A methionine sits on a helix of the target, a multidrug transporter from Collinsella, offering a flexible, nonpolar side chain in a site that also holds a tryptophan and a cluster of aspartates. The binder designed against this surface is a nanobody.

Target sequence: MGEVTESDWKLFKELLPKWQESYMEMLIGQYIEILNGGSEASSRFWALEERINRDKLSSGVLVNDIRRSTMRYEIANLLSDNVITLDDLDGFTEDINGYARRCIGRQER

Starting nanobody: QLQLVESGGGLVQAGGSMRLSCAASRNIIGYVTGWHRQAPGKQRELVAKIFPGSIKFADSVKGRFTISRDNTKNTVYLQMNSLKVEDTAVYYCAATRLFNGKTYWGQGTQVTVSS

Computed backbone of the complex, before any changes:
Amino acid sequence: MGEVTESDWKLFKELLPKWQESYMEMLIGQYIEILNGGSEASSRFWALEERINRDKLSSGVLVNDIRRSTMRYEIANLLSDNVITLDDLDGFTEDINGYARRCIGRQER
Amino acid sequence: QLQLVESGGGLVQAGGSMRLSCAASRNIIGYVTGWHRQAPGKQRELVAKIFPGSIKFADSVKGRFTISRDNTKNTVYLQMNSLKVEDTAVYYCAATRLFNGKTYWGQGTQVTVSS
């Protein structure tokens, strides 16, 4: 499989941190719901800790040494983790958009 | 493309209740979802919106309407109680992608409150 184009790589480096910030905003909302729940305080505290420990490993949170050669793999992870959607890839070439559609087709079966 | 389909509208007497549903064609995780309405000759206005940890209502409906969301069914609900004639409008489901602010709209469903 050929290396991603320079334009796709530059766009990816620009968008990835913005995608991750938006995803973490959603996570913060979910944490607020945990903390505002009706359970005992200790239960809410430990539920939040468990969620953060799990979520920090998500492609929407974890900061990686992202390389051009692994960009497609990272996009697949972002799609699988619901960090991005196909519409978020609108500015990429057909090389990337075709790849992403194939990833979604495999994951949703 | 995210598609939104409203149901549940119709005719109801003042003081009555009605529940609107909005089914999304894809999961709505990462979307701010809600309801707007437009009465004849008036501008479309926000009725309610919901996102994890955040629910907002227009002042005119606070205490009478509730909003909920079922992410497993990709569905947003608006429960309207103590309906007034001034609640008569076309109600639109909306979903806004948090990342880029793009808003998708349903076709609208008519709610008519008779005296």

Every structure and binding outcome here is computed, not measured. Numbering runs sequentially along each chain, not by an antibody scheme, and residues belong to the binder unless marked as the target's. Each variant is built on and compared with the current lead, initially the starting nanobody.

The first variant, R97→K, alters a CDR3 arginine that forms a salt bridge with target D88 and a hydrogen bond to the backbone of target V83. Its predicted grip is far looser, and no reliable bound pose emerges. Lysine keeps the charge but probably cannot serve both partners as arginine's broad guanidinium group does.

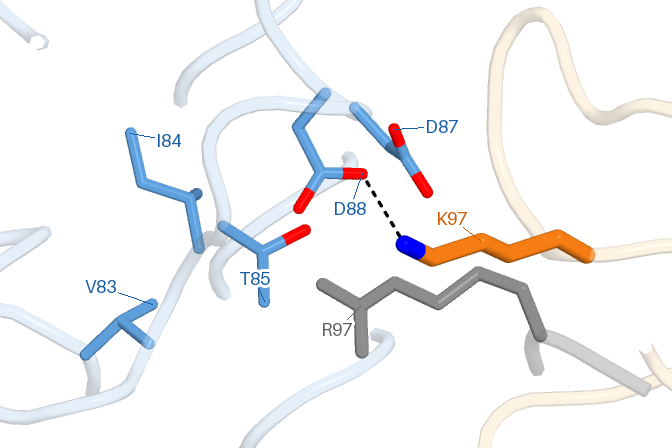
R97→K beside target V83 and D88, with the old side chain in gray, the new in orange and target residues in blue. Throughout, dashed lines are the polar contacts of just the one model drawn; the text follows the consensus of the predictions, so the two can differ.

In I28→V/F51→L/N100→T, only F51 of CDR2 has a steady contact beforehand, against target M26. Predicted affinity falls sharply, and the binder's placement becomes uncertain. Losing an aromatic ring against methionine may be responsible, though the three substitutions are not separated.

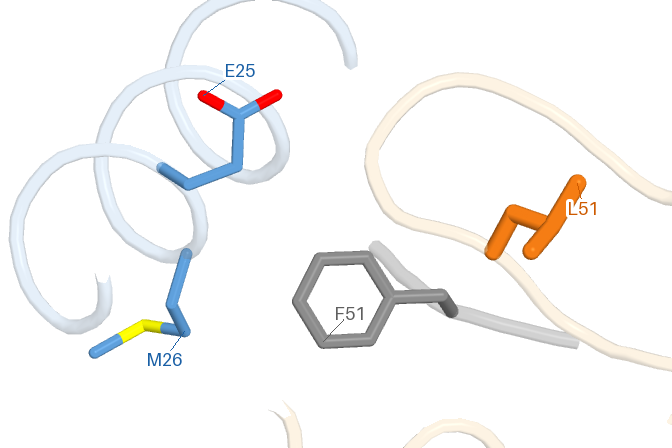
F51→L near target E25 and M26, overlaid on the earlier design's pose.

I28→V/T33→L/F57→Y changes two CDR1 residues and one in CDR2, none in steady contact with the target. The computed effect is favorable, and this variant becomes the current lead. The new side chains also lack steady contacts, but K102 in CDR3 gains a salt bridge to target D90. The benefit may be indirect, through the positioning of the loops.

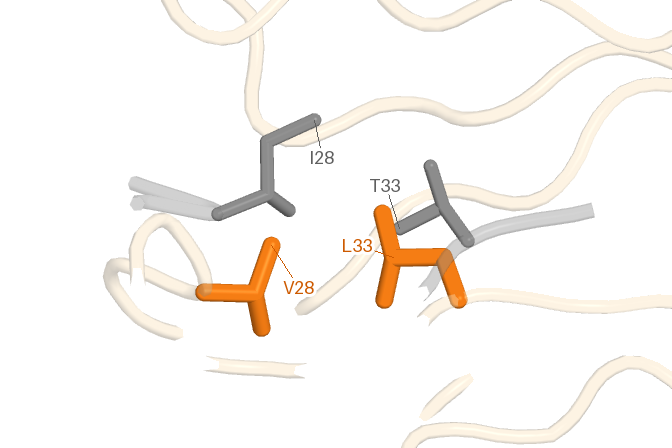
I28→V and T33→L, with no target residue close enough to draw.

R26→Y/F99→I/Y104→K spans CDR1 and CDR3. In the current lead, R26 rests on target L86 and pairs with target D87, F99 lies against target K18, W19 and D88, and Y104 grazes target D87. The modelled grip is much weaker, with no dependable pose. Losing a salt bridge, aromatic packing or both could explain it.

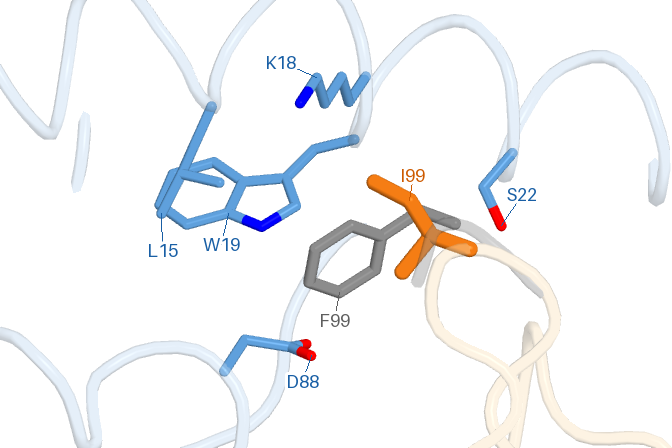
F99→I among target K18, W19 and D88.

P52→I/R97→K/L98→Y combines the lysine at the target V83 and D88 site with changes to P52, which sits on target G29 and Q30, and L98, which meets target S22 and E25. Expected affinity drops steeply, and the complex is poorly defined. R97→K may suffice to explain this, so little is learned about the other two.

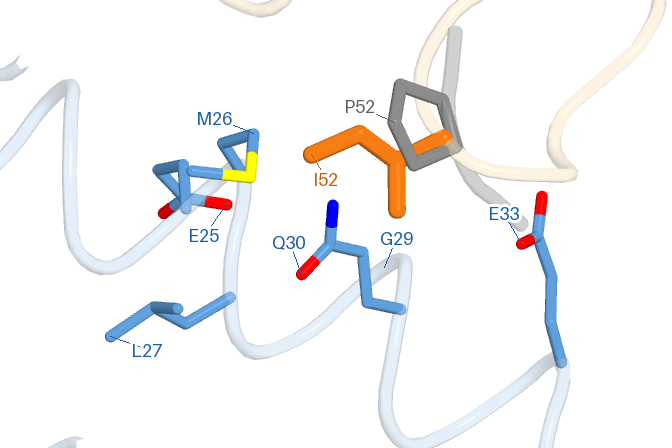
P52→I near target G29 and Q30, overlaid on the earlier design's pose.

I29→S replaces a CDR1 side chain that leans on target M26. The prediction is strongly unfavorable, with no settled binding mode. Small, polar serine probably gives up nonpolar contact with the methionine, and nothing else is changed to compensate.

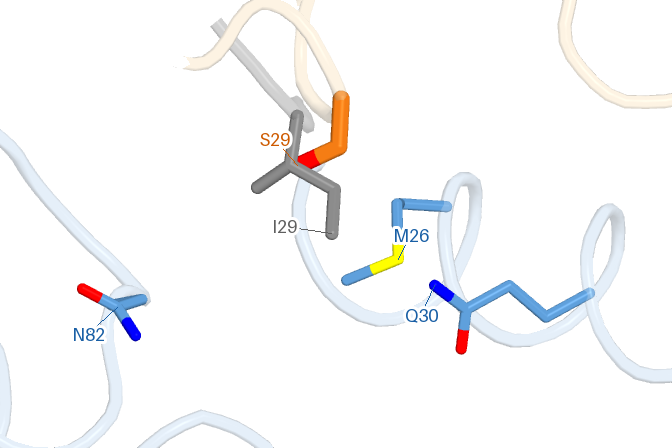
I29→S beside target M26, Q30 and N82.

Y31→L/P52→A/G53→S alters a tyrosine that brushes target T85 and D87, the proline on target G29 and Q30, and a glycine whose backbone hydrogen-bonds to target E33. The predicted hold is far looser, and the pose is unresolved. Proline and glycine have unusual backbone preferences, so replacing them may reshape the CDR2 turn, although the lost tyrosine could also matter.

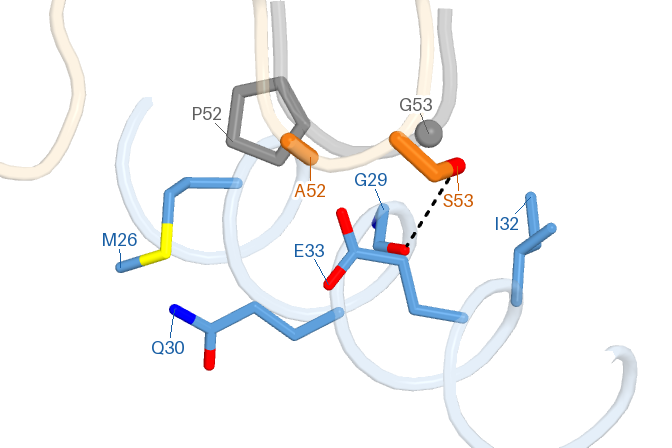
P52→A and G53→S facing target G29, Q30 and E33.

I29→N/G30→N/L98→F involves I29, which lies on target M26, G30, which only just reaches it, and L98, against target S22 and E25. Predicted affinity rises, and all three substitutions enter the current lead. N29 keeps only slight contact with target M26, but N30 now packs there and hydrogen-bonds to target S22, while F98 retains the leucine's partners. Position 30 plausibly takes over the packing role, which would explain why a polar residue at 29 is tolerated here.

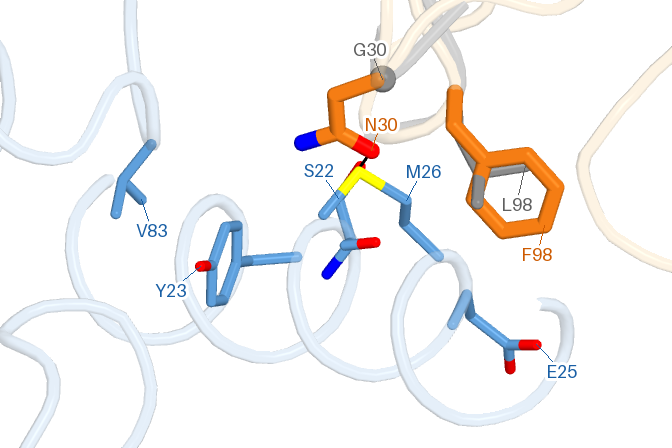
L98→F and G30→N near target S22, E25 and M26.

K56→T changes a CDR2 residue with no lasting target contact. The computed effect is about neutral, and the current lead stays. Threonine makes no steady contact either, which probably explains the indifference.

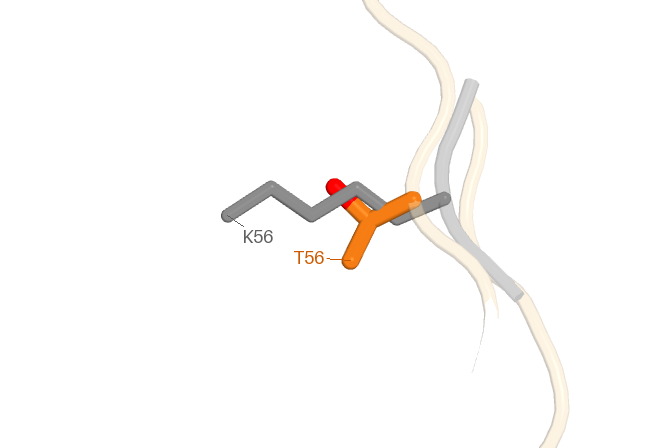
K56→T, with no target residue near enough to show.

F51→L now comes alone, replacing a ring that covers target E25 and M26. The modelled grip loosens greatly, leaving no trustworthy pose. Leucine is also hydrophobic, so the ring's flat shape, or its attraction to methionine sulfur, seems to be what counts.

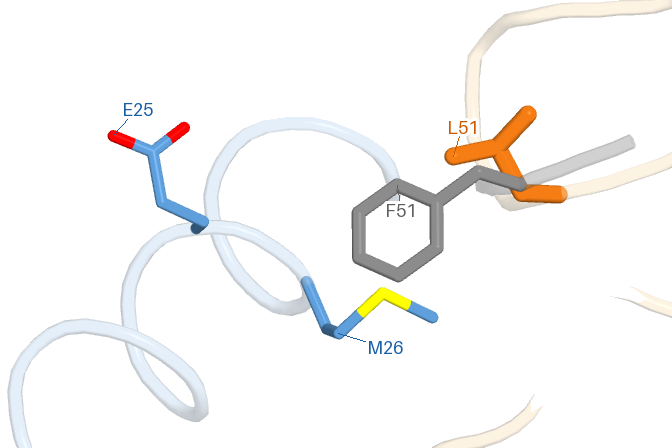
F51→L beside target E25 and M26.

R26→Y/N27→W/N29→F puts three aromatics into CDR1. Beforehand, R26 contacts target L86 and forms a salt bridge with target D87, N27 meets target N82, and N29 skims target M26. Predicted affinity falls, and the variant is set aside. Y26 rests on target T85, W27 hydrogen-bonds to target N82 and lies across target N82, I84 and T85, and F29 touches target M26 and N82. F99 also gains contact with target D88. This added packing apparently fails to repay the lost salt bridge.

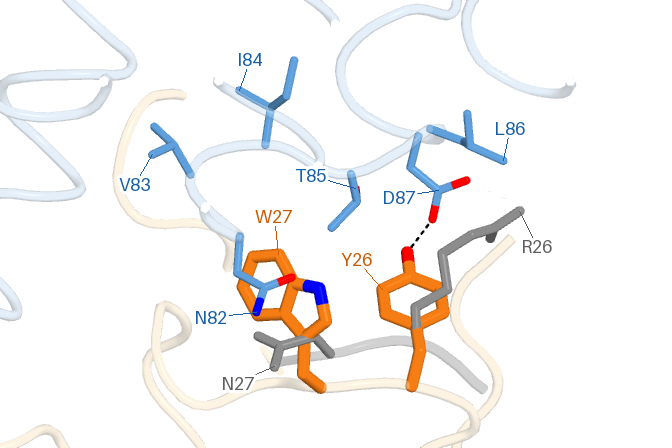
N27→W and R26→Y along target N82, I84, T85 and D87.

N30→R/P52→K/R97→Y removes the asparagine on target S22 and M26, the proline on target G29 and Q30, and the arginine that now bonds to target S22 as well as V83 and D88. The computed result is highly unfavorable, with no clear placement. Tyrosine cannot reproduce the arginine's network, a likely cause, though either long new cation might also fit poorly.

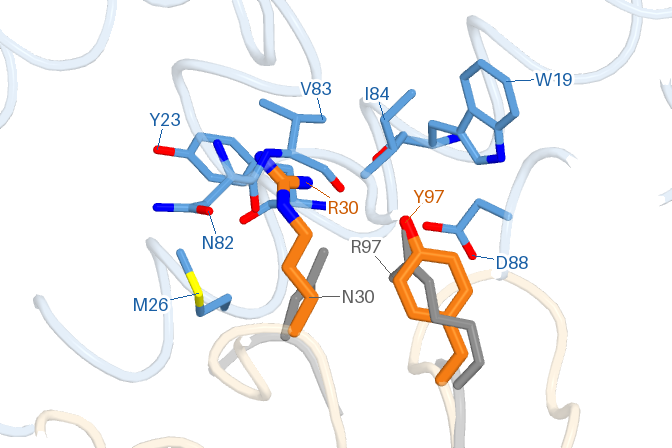
R97→Y and N30→R near target M26, V83 and D88, overlaid on the earlier design's pose.

N30→L/Y31→T/F99→G changes the same asparagine, along with Y31, now hydrogen-bonded to target T85, and F99, against target K18 and W19. The expected grip is much looser, and no convincing complex forms in the model. Two rings and a polar amide disappear together, and any of them could account for the loss.

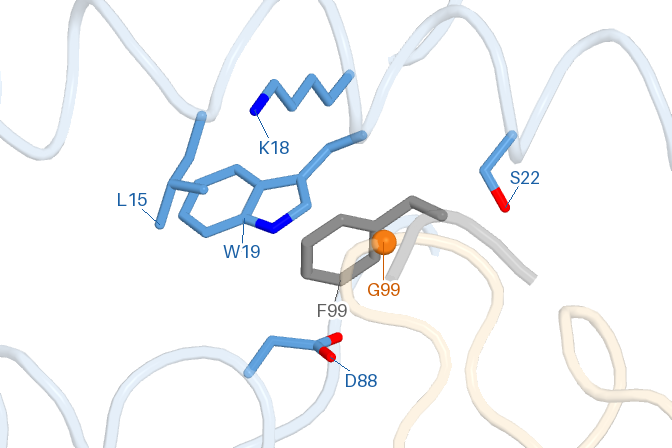
F99→G near target K18 and W19, overlaid on the earlier design's pose.

F99→N isolates the ring lying on target K18 and W19. Predicted affinity plunges, and the pose is indeterminate. A short amide is probably a poor partner for tryptophan and the hydrocarbon stem of lysine.

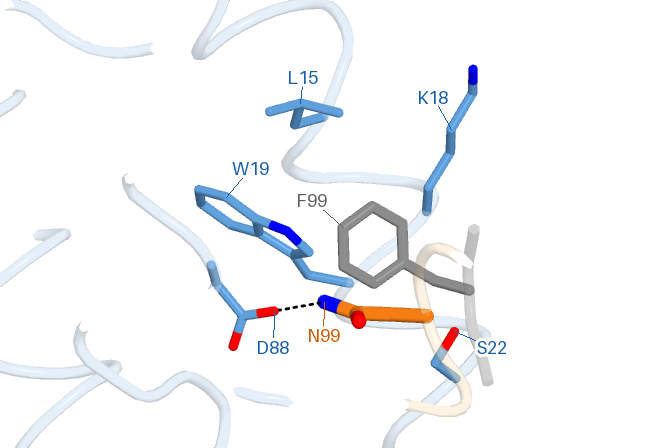
F99→N among target L15, K18 and W19.

Y31→D replaces the hydrogen-bond partner of target T85. The modelled effect is very unfavorable, and the binder cannot be placed reliably. Aspartate is shorter and brings negative charge toward target D87 and D88, so lost reach and repulsion are both plausible.

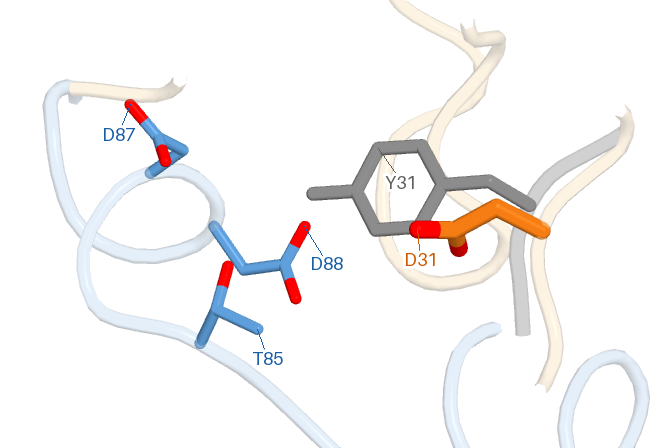
Y31→D near target T85, D87 and D88, overlaid on the earlier design's pose.

N27→Q/F51→K/F99→Y alters the contacts of N27 with target N82, F51 with target E25 and M26, and F99 with target K18 and W19. The predicted hold is far weaker, without a well-defined pose. Losing the ring at 51 could be enough, so tyrosine at 99 cannot be judged separately.

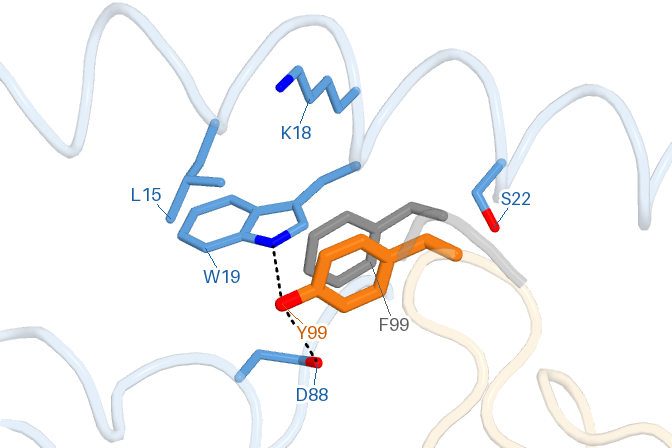
F99→Y among target K18, W19 and D88.

P52→Q/R97→H/K102→N replaces the proline on target G29 and Q30 and the cations paired with target D88 and D90. Computed affinity falls steeply, and the binding geometry is uncertain. Giving up two salt bridges to the acidic patch is a likely contributor.

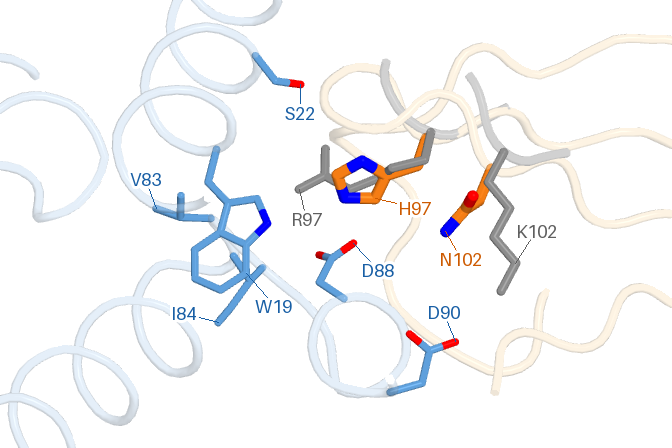
R97→H and K102→N near target V83, D88 and D90, overlaid on the earlier design's pose.

F98→L restores leucine where phenylalanine lies on target S22 and E25. The prediction is favorable, and the substitution is kept. L98 packs against target E25 alone, while its neighbor F99 regains contact with target D88. The smaller side chain may let CDR3 settle more closely, and the result suggests that the earlier gain from I29→N/G30→N/L98→F came from the CDR1 pair.

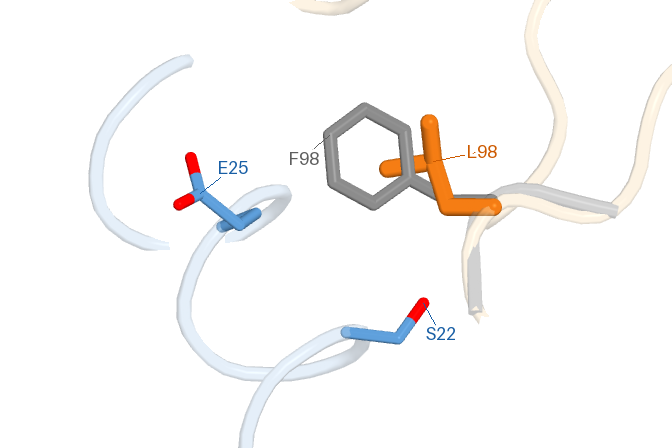
F98→L beside target S22 and E25.

This variant is the best of the series, with a confidently modelled interface and predicted binding far better than at the start. Its net substitutions are I28→V/I29→N/G30→N/T33→L/F57→Y.

Final nanobody: QLQLVESGGGLVQAGGSMRLSCAASRNVNNYVLGWHRQAPGKQRELVAKIFPGSIKYADSVKGRFTISRDNTKNTVYLQMNSLKVEDTAVYYCAATRLFNGKTYWGQGTQVTVSS

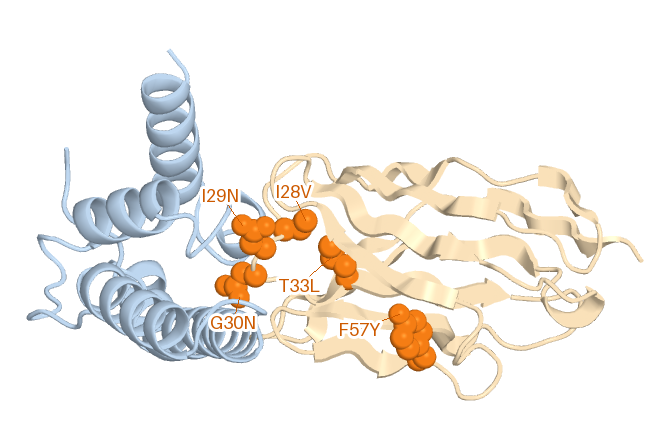
The final complex, with the target in pale blue, the binder in pale orange and side chains that differ from the start as orange spheres.

The predictions favor a binder that meets the target's aspartates with positive charge and its helix with aromatic rings. Single substitutions give the firmest evidence: arginine at 97 for target V83 and D88, phenylalanine at 51 for target E25 and M26, phenylalanine at 99 for target K18 and W19, tyrosine over aspartate at 31, and leucine over phenylalanine at 98. Combined substitutions support, less directly, R26 and K102 opposite target D87 and D90, N30 on target M26, and the P52 and G53 turn against target G29, Q30 and E33.

The same predictions argue against treating lysine as a stand-in for R97, shrinking the side chain at 51 or 99, and placing an acid beside the target's aspartates. They also discourage trading a salt bridge for extra bulk, or withdrawing position 29 from target M26 without a neighbor to take its place.